User: The target is the HicB-like antitoxin domain-containing protein from Magnetospirillum.

Target sequence: MERSYFAVVEASASGDIGVWFPDFSGCVTAGGSYSEALLNAREALQFHVDGMVEDGEAIPEPTPFENLPADRGHLAVALVSVSLQSRSKRINITMDEALLALIEARTNNVSGFLAEAARDRLASLR

Starting nanobody, numbered sequentially along its chain: QVQLVESGGGLVQAGGSLRLSCAASGSISNYYSMGWYRQAPGKQRELVAAISKGGYIYYADSVKGRFTLSRDNAKNTVYLQMNSLKPEDTAVYYCNVQSRRSYWGQGTQVTVSS

A model of the two together, with the target as the first chain:
């Protein structure tokens, strides 16, 4: 599963190009050029998110462009994608047959459907 | 495996200064940021400042211009120079290193009296 987050690109005091993510405190990087900074940002975001998943931390929903912090004179805003790599674990469950039939009528991937439903339910409990 | 030890906290009057240190033991190659977070009682932990491997420093708006983050690569140490301290800066300050794992120190108390 992939998600995309906005990165803020700004000039660094050292002359490099700095990048930070409004959705991820402490996820910062830099590069000697615009392209290098964005490539480093992709890698830093992936490592940051992988660490959050490993630690069991909730991954924030992407902030839409219109809700980003006010422009502080930064160079650009870029969209950076990250993979939410799942480490699937096989489990055995019991489920009502009629409910399972309804699910199977909508998808060939029952496990994926259930995982999405569980994520939606967890999000609603906030 | 990385262990982080903070020092330099304490009690100081408003308008005063403190310098926090965070020494990392073990290898910190492949990290992407090092920095400081703080948590006041009953509040969520918040980022104060972070430095990327390449030297870019992000400051929270509430501390920009008053706090200075620096790094000594030879000693695997980051410093937070805190000037013009205010009572609202009172919190436990935590050192953090971000790599494939997030490493945290035990925290050091900073108390700013009016």
């Amino acid at each position: 599963m992939e998600r995309s987050y906005f990165a803020v690109v700004e000039a660094s005091a050292s002359g490099d190009i700095g990048v930070w993510f409004p959705d991820f405190s402490g996820c910062v990087t830099a590069g000697g050029s615009y392209s290098e900074a964005l490539l480093n940002a992709r890698e830093a975001l992936q490592f940051h998110v992988d660490g959050m998943v490993e630690d069991g931390e909730a991954i924030p929903e992407p902030t839409p462009f219109e809700n980003l912090p006010a422009d502080r004179g930064h160079l650009a805003v870029a969209l950076v994608s990250v993979s939410l790599q799942s480490r699937s674990k096989r489990i055995n469950i019991t489920m009502d047959e009629a409910l399972l039939a309804l699910i199977e009528a909508r998808t060939n991937n029952v496990s994926g459907f259930l995982a999405e439903a569980a994520r939606d339910r967890l999000a609603s409990l906030r | 495996q990385v262990q982080l030890v903070e020092s330099g906290g304490g009690l100081v009057q408003a308008g005063g200064s403190l310098r926090l240190s965070c020494a990392a033991s073990g290898s910190i190659s492949n990290y992407y940021s090092m920095g400081w977070y703080r948590q006041a009682p009953g509040k969520q932990r918040e980022l104060v400042a972070a430095i990327s491997k390449g030297g870019y420093i992000y400051y929270a708006d509430s501390v920009k211009g008053r706090f200075t983050l620096s790094r000594d690569n030879a000693k695997n140490t980051v410093y937070l120079q805190m000037n013009s301290l205010k009572p609202e800066d009172t919190a436990v300050y935590y050192c953090n290193v971000q790599s494939r794992r997030s490493y945290w120190g035990q925290g050091t108390q900073v108390t700013v009296s009016s």

All structures and binding effects here are computed predictions, not measurements.

Is binding enhanced by mutating the binder's Arg100 to Tyr?

Expert: No, predicted binding is essentially unaltered. This CDR3 residue keeps its contact with target Phe47, trading a salt bridge to Asp50 for packing against Arg119 and Ala123. The changes may offset each other, and the starting design remains the incumbent.

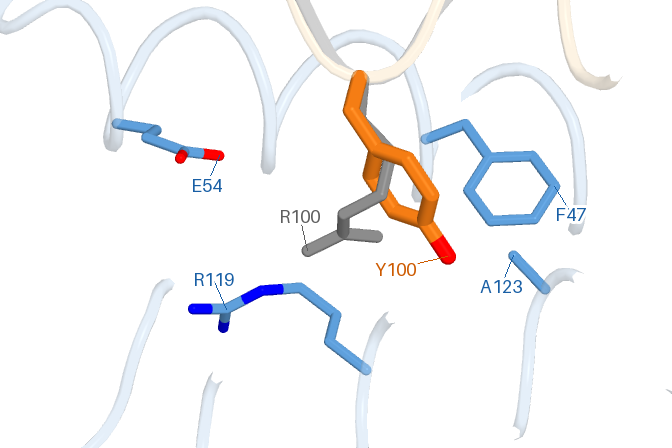
Arg100 to Tyr, with the old side chain in gray, the new in orange, and target Phe47, Glu54, Arg119 and Ala123 in blue. Each close-up shows one of several predicted models, with close polar atoms joined by dashes; some don't hold up in repeat predictions, and the text doesn't count them.

User: Does Gln98 to Arg hurt or help?

Expert: It helps predicted binding. In CDR3, glutamine only grazes target Gly26 and His48. Arginine rests against both and hydrogen-bonds to the Ser25 backbone, probably thanks to its longer reach. This design becomes the incumbent.

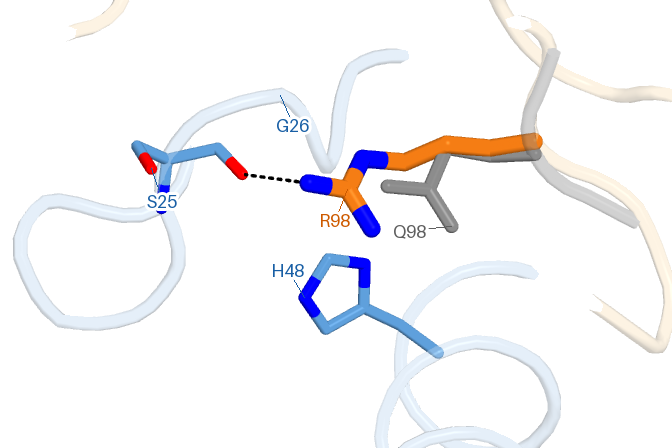
Gln98 to Arg beside target Ser25, Gly26 and His48.

User: With Ser52 to Asn, would the complex be more or less stable?

Expert: Less stable, as modelled. Both side chains sit against target Val28 and Thr29, but binder Leu47 loses contact with target Gly26. Asparagine may be too bulky for this CDR2 site, so serine stays.

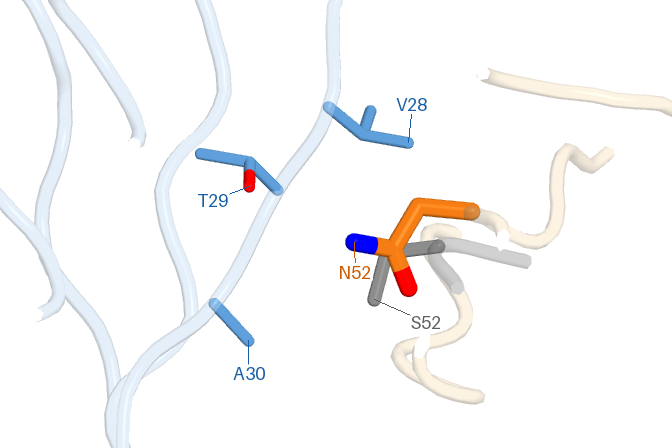
Ser52 to Asn beside target Val28, Thr29 and Ala30.

User: Does Tyr56 to Arg make the binder stick better?

Expert: No, predicted binding is far worse. The CDR2 tyrosine hydrogen-bonds to target Glu10 and covers Ser12, Gly18 and Val28. The arginine variant cannot be placed reliably, suggesting that these strands suit a flat ring better than a flexible, charged chain.

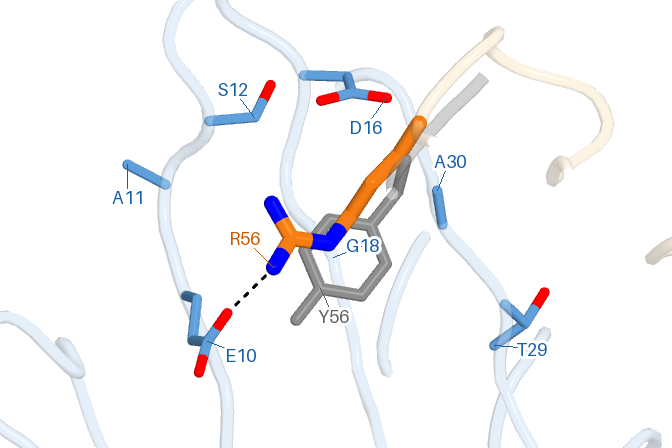
Tyr56 to Arg near target Glu10, Ser12, Gly18 and Ala30.

User: Does Arg98 to Ile tend to improve or spoil binding?

Expert: It is predicted to spoil it. Isoleucine's side chain cannot hydrogen-bond to the target's Ser25 backbone and hardly reaches Gly26 or His48. Binder Tyr58 also loses a hydrogen bond to target Arg72. Arginine stays.

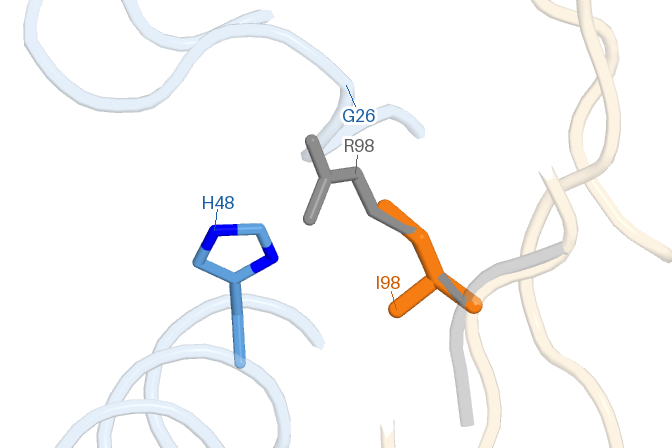
Arg98 to Ile near target Gly26 and His48.

User: Would Ser33 to Thr together with Tyr56 to Phe hurt binding?

Expert: No, the prediction shows no real effect. Threonine in CDR1 preserves the hydrogen bond to the target's Gly26 backbone. Phenylalanine loses the one to Glu10 but covers more of the strand surface, which may compensate. Neither mutation is kept at this step.

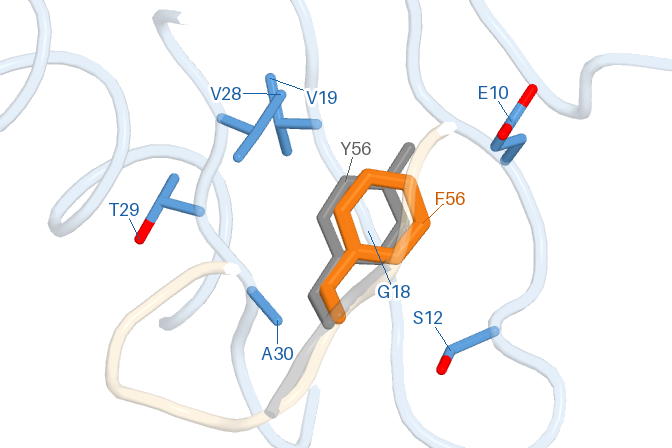
Tyr56 to Phe among target Glu10, Ser12, Gly18 and Val28.

User: Is binding enhanced by Arg98 to Ala?

Expert: No, it is predicted to be diminished. Alanine gives up arginine's contacts with target Ser25, Gly26 and His48, while binder Tyr58 and Tyr59 lose their hold on target Arg72. Reach again seems to matter here.

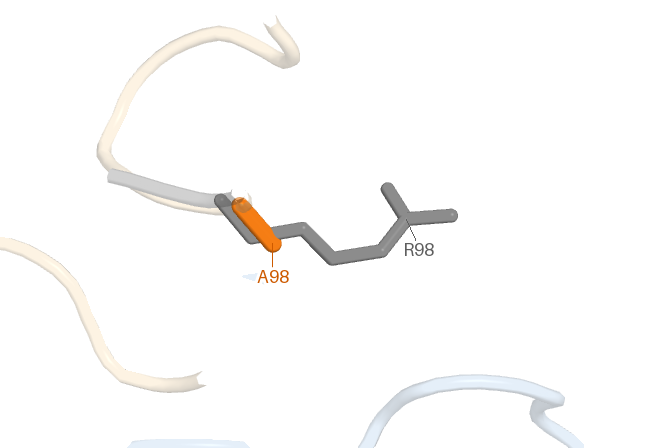
Arg98 to Ala, with no target residue near enough to draw.

User: Say whether Ile51 to Trp hurts or helps.

Expert: Neither, by prediction. Both residues only brush target Val28 from CDR2, so the larger ring adds no packing. Binder Tyr32 and Leu47 lose contact with target His48 and Gly26, respectively, at no evident cost. The incumbent stands.

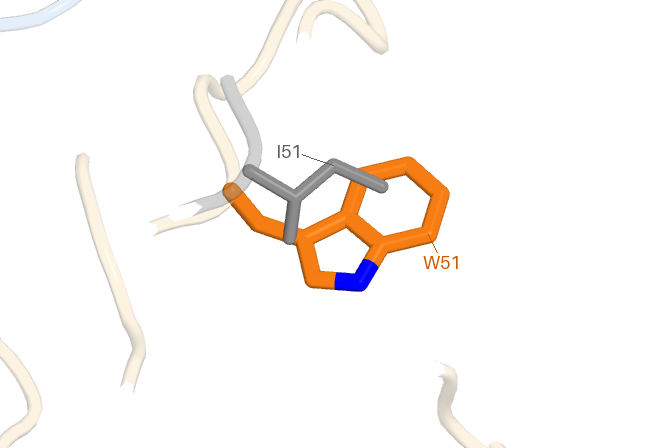
Ile51 to Trp, with no target residue close enough to show.

User: Would Ser52 to Arg plus Tyr56 to Trp make the complex more or less stable?

Expert: Less stable in the prediction. Arginine keeps target Val28 and Thr29 and adds Ala44, while tryptophan exchanges Glu10 and Ser12 for Val19, Trp20 and Ala30. The binder's framework residues Tyr37 and Leu47 lose contact with target Gly26. Added bulk may shift the fit, but neither mutation can be blamed alone.

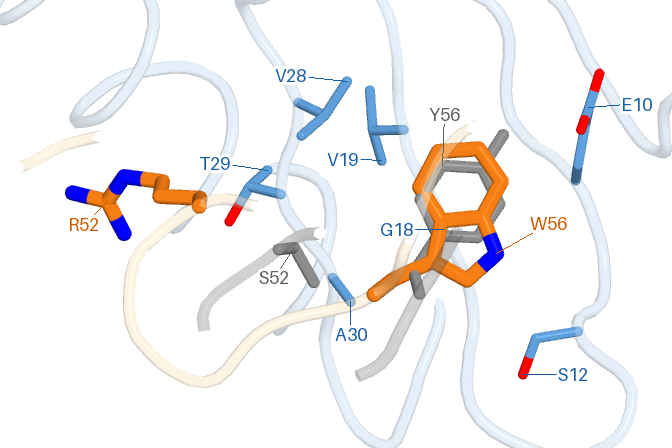
Ser52 to Arg and Tyr56 to Trp near target Gly18, Val19, Val28 and Thr29.

User: Does Gly54 to Gln make the binder stick better?

Expert: Yes, predicted binding improves greatly. Glycine in CDR2 merely skims target Asp16. Glutamine lies against Thr29 and Ala30, hydrogen-bonding to Thr29 and the Ala30 backbone. An amide can both donate and accept hydrogen bonds, which likely suits this strand. The new incumbent carries Gln54 and Arg98.

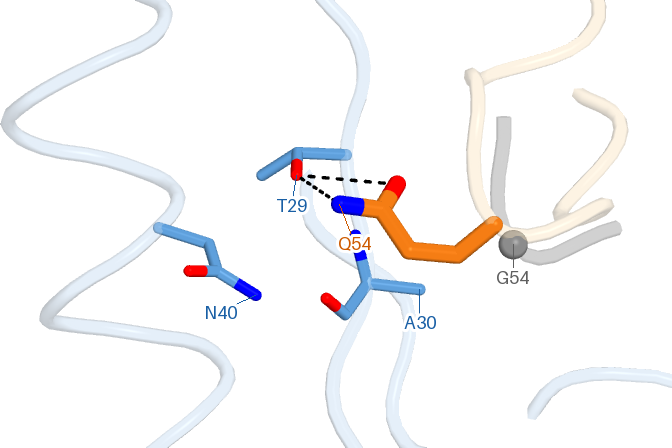
Gly54 to Gln beside target Thr29, Ala30 and Asn40.

User: Does Tyr58 to Leu improve or spoil binding?

Expert: It seems to do neither in the model. This CDR2 position stays against target Trp20 and swaps Arg72 for Val28, so a nonaromatic hydrophobic group may suffice. The incumbent keeps tyrosine.

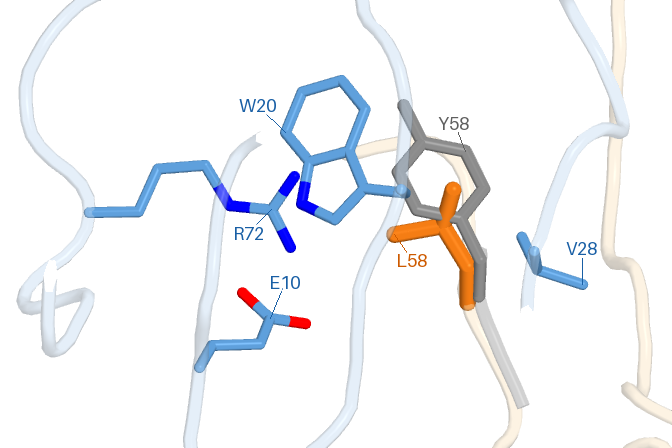
Tyr58 to Leu among target Glu10, Trp20, Val28 and Arg72.

User: Would Tyr56 to Gln hurt binding?

Expert: Yes, it is predicted to hurt badly. Tyrosine spans target Glu10, Ser12, Gly18, Val28 and Ala30, whereas the glutamine variant has no dependable bound arrangement. Hydrogen-bonding ability apparently cannot replace the ring.

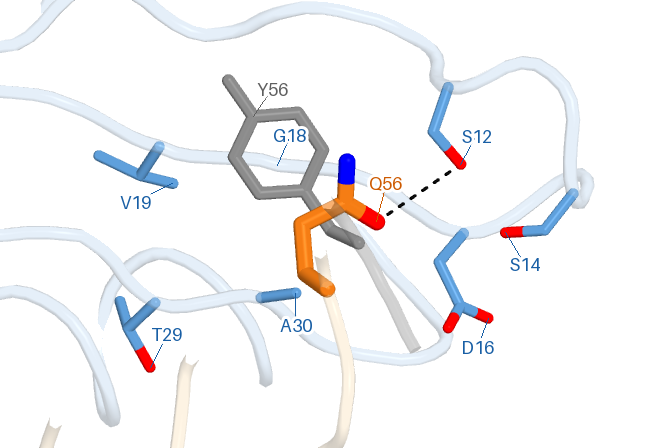
Tyr56 to Gln near target Ser12, Gly18, Thr29 and Ala30.

User: Is binding enhanced by Ser52 to Asn now that the binder has Gln54?

Expert: No, predicted binding is sharply diminished. Serine fits against target Val28 and Thr29, but with asparagine the binder's placement becomes uncertain. Crowding within CDR2 is possible, though there are no reliable contacts to confirm it.

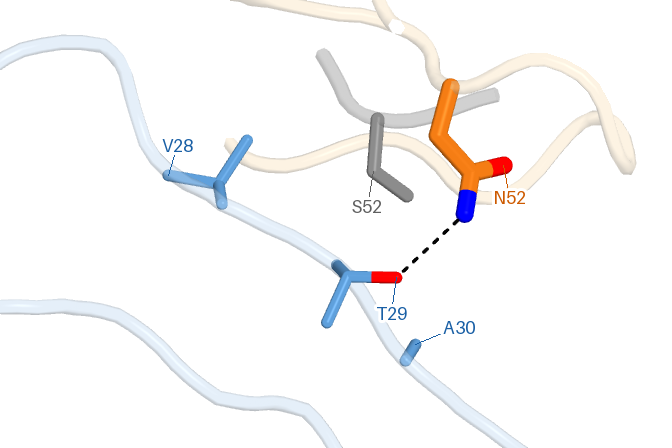
Ser52 to Asn with target Val28, Thr29 and Ala30.

User: Does Gln54 to Asp hurt or help?

Expert: It hurts modelled binding. The hydrogen bonds to target Thr29 and Ala30 vanish, leaving only glancing contact with them and Asn40. Aspartate is shorter and lacks the amide's donor group, and either difference could matter. Glutamine stays.

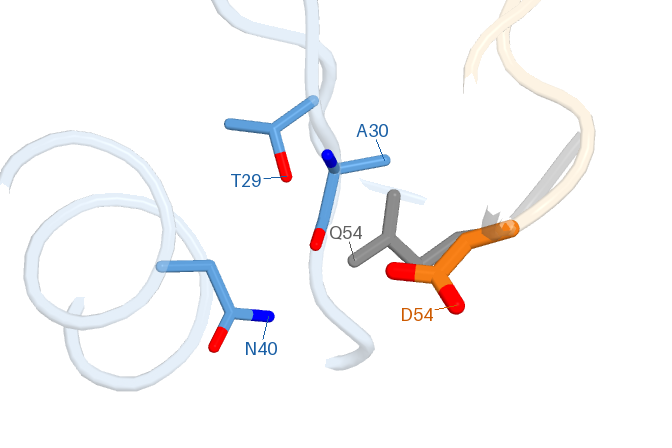
Gln54 to Asp near target Thr29, Ala30 and Asn40.

User: With Ser102 to Met, is the complex more or less stable?

Expert: About equally stable, as computed. Either residue sits at the margin of CDR3's contact with target Asp55. Binder Arg101 gains a salt bridge to that aspartate without clear benefit, and the incumbent is unchanged.

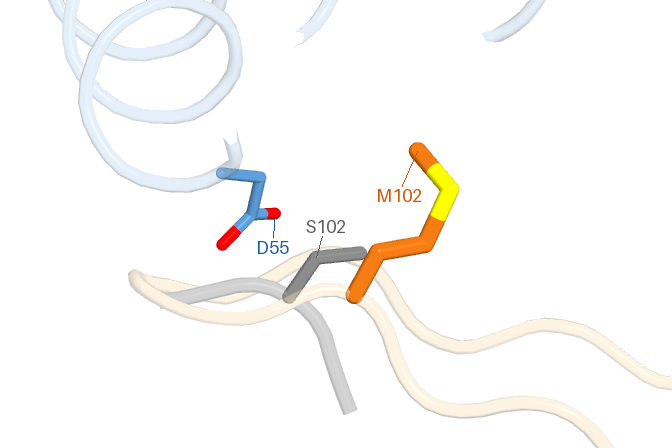
Ser102 to Met near target Asp55.

User: Do Tyr56 to Phe and Ser99 to Phe together make the binder stick better?

Expert: Yes, they improve predicted binding. Binder Phe56 loses the hydrogen bond to target Glu10 and the Ala30 contact, but picks up Trp20 and Thr29. Position 99 in CDR3 only grazes target Phe47 before and after, while binder Arg101 gains packing and a salt bridge with target Asp55. This step isolates neither mutation, and both enter the incumbent.

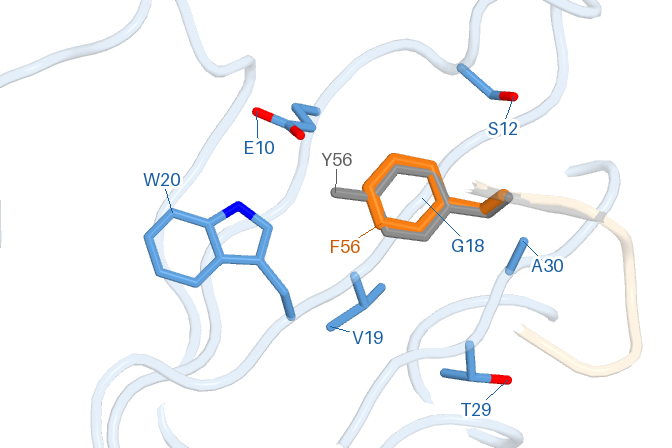
Tyr56 to Phe among target Glu10, Ser12, Gly18, Trp20 and Thr29.

User: Does Ser52 to Ala with Tyr58 to Lys improve or spoil binding?

Expert: The pair is predicted to do neither. Alanine retains serine's contacts with target Val28 and Thr29, and lysine keeps Trp20 but loses Arg72. Binder Tyr32 gains a hydrogen bond to the target's Ala44 backbone, perhaps compensating. The incumbent stands.

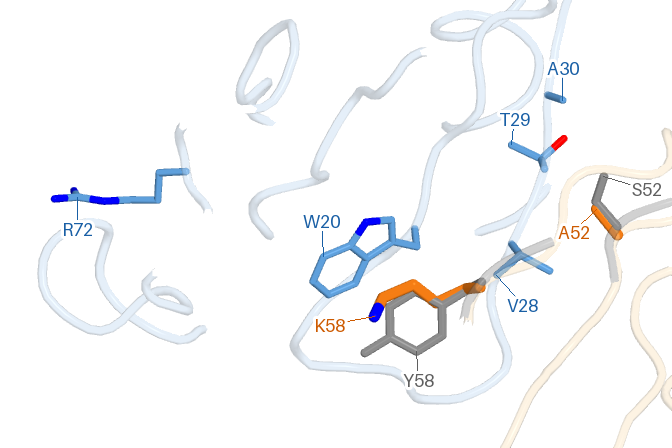
Ser52 to Ala and Tyr58 to Lys near target Trp20, Val28, Thr29 and Arg72.

User: Would Ile51 to Thr with Phe99 to Leu hurt binding?

Expert: Yes, it is expected to hurt. Old and new residues alike scarcely meet target Val28 and Phe47, respectively. Binder Ala50 loses its packing against target Val28, but the contacts do not reveal which mutation is responsible.

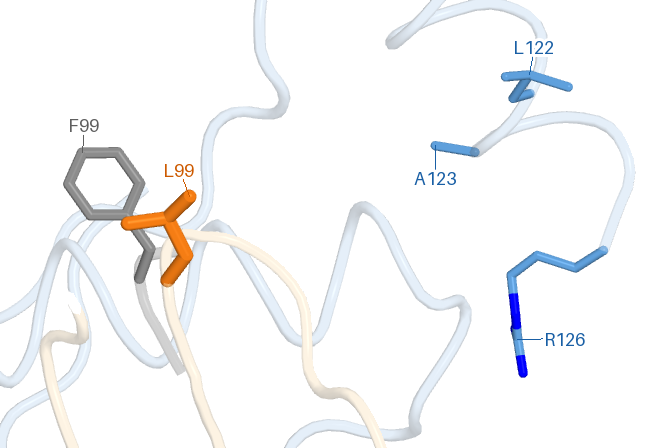
Phe99 to Leu near target Leu122, Ala123 and Arg126.

User: Which design is best overall?

Expert: The incumbent carrying Gly54 to Gln, Tyr56 to Phe, Gln98 to Arg and Ser99 to Phe. It is predicted to bind far better than the start, with a confidently modelled interface.

Final sequence: QVQLVESGGGLVQAGGSLRLSCAASGSISNYYSMGWYRQAPGKQRELVAAISKQGFIYYADSVKGRFTLSRDNAKNTVYLQMNSLKPEDTAVYYCNVRFRRSYWGQGTQVTVSS

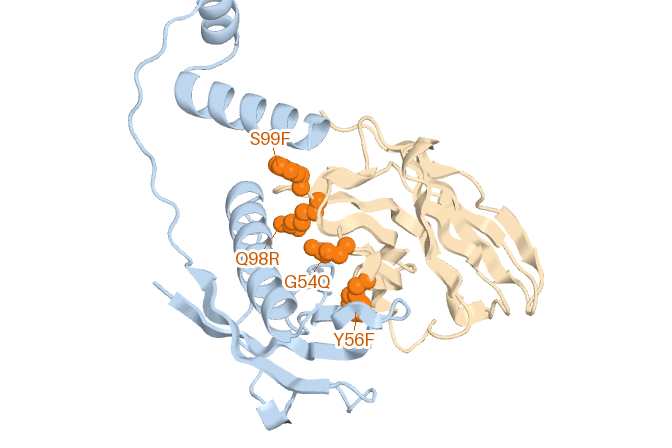
The final complex, with the target in pale blue, the binder in pale orange and the mutated side chains as orange spheres.

User: What does this target want from a binder?

Expert: The predictions favor a CDR2 fitted closely to the target's strands: a small residue at 52 against Val28 and Thr29, glutamine at 54 bonding to Thr29 and Ala30, and phenylalanine or tyrosine at 56 over Ser12, Gly18 and Val28. Position 58 is more tolerant. In CDR3, they favor arginine at 98 reaching target His48; phenylalanine at 99 may contribute, but is never tested alone.

Around these positions, binder Tyr32 meets target Phe47 and His48, and binder Ser33 and Tyr37 bond to the target backbone at Gly26 and Ser25. Binder Asp61, Arg100 and Arg101 form salt bridges with target Arg72, Glu54 and Asp55, respectively.

The predictions argue against enlarging binder position 52, putting aspartate at 54, replacing the ring at 56 with a flexible polar chain, or shortening the side chain at 98.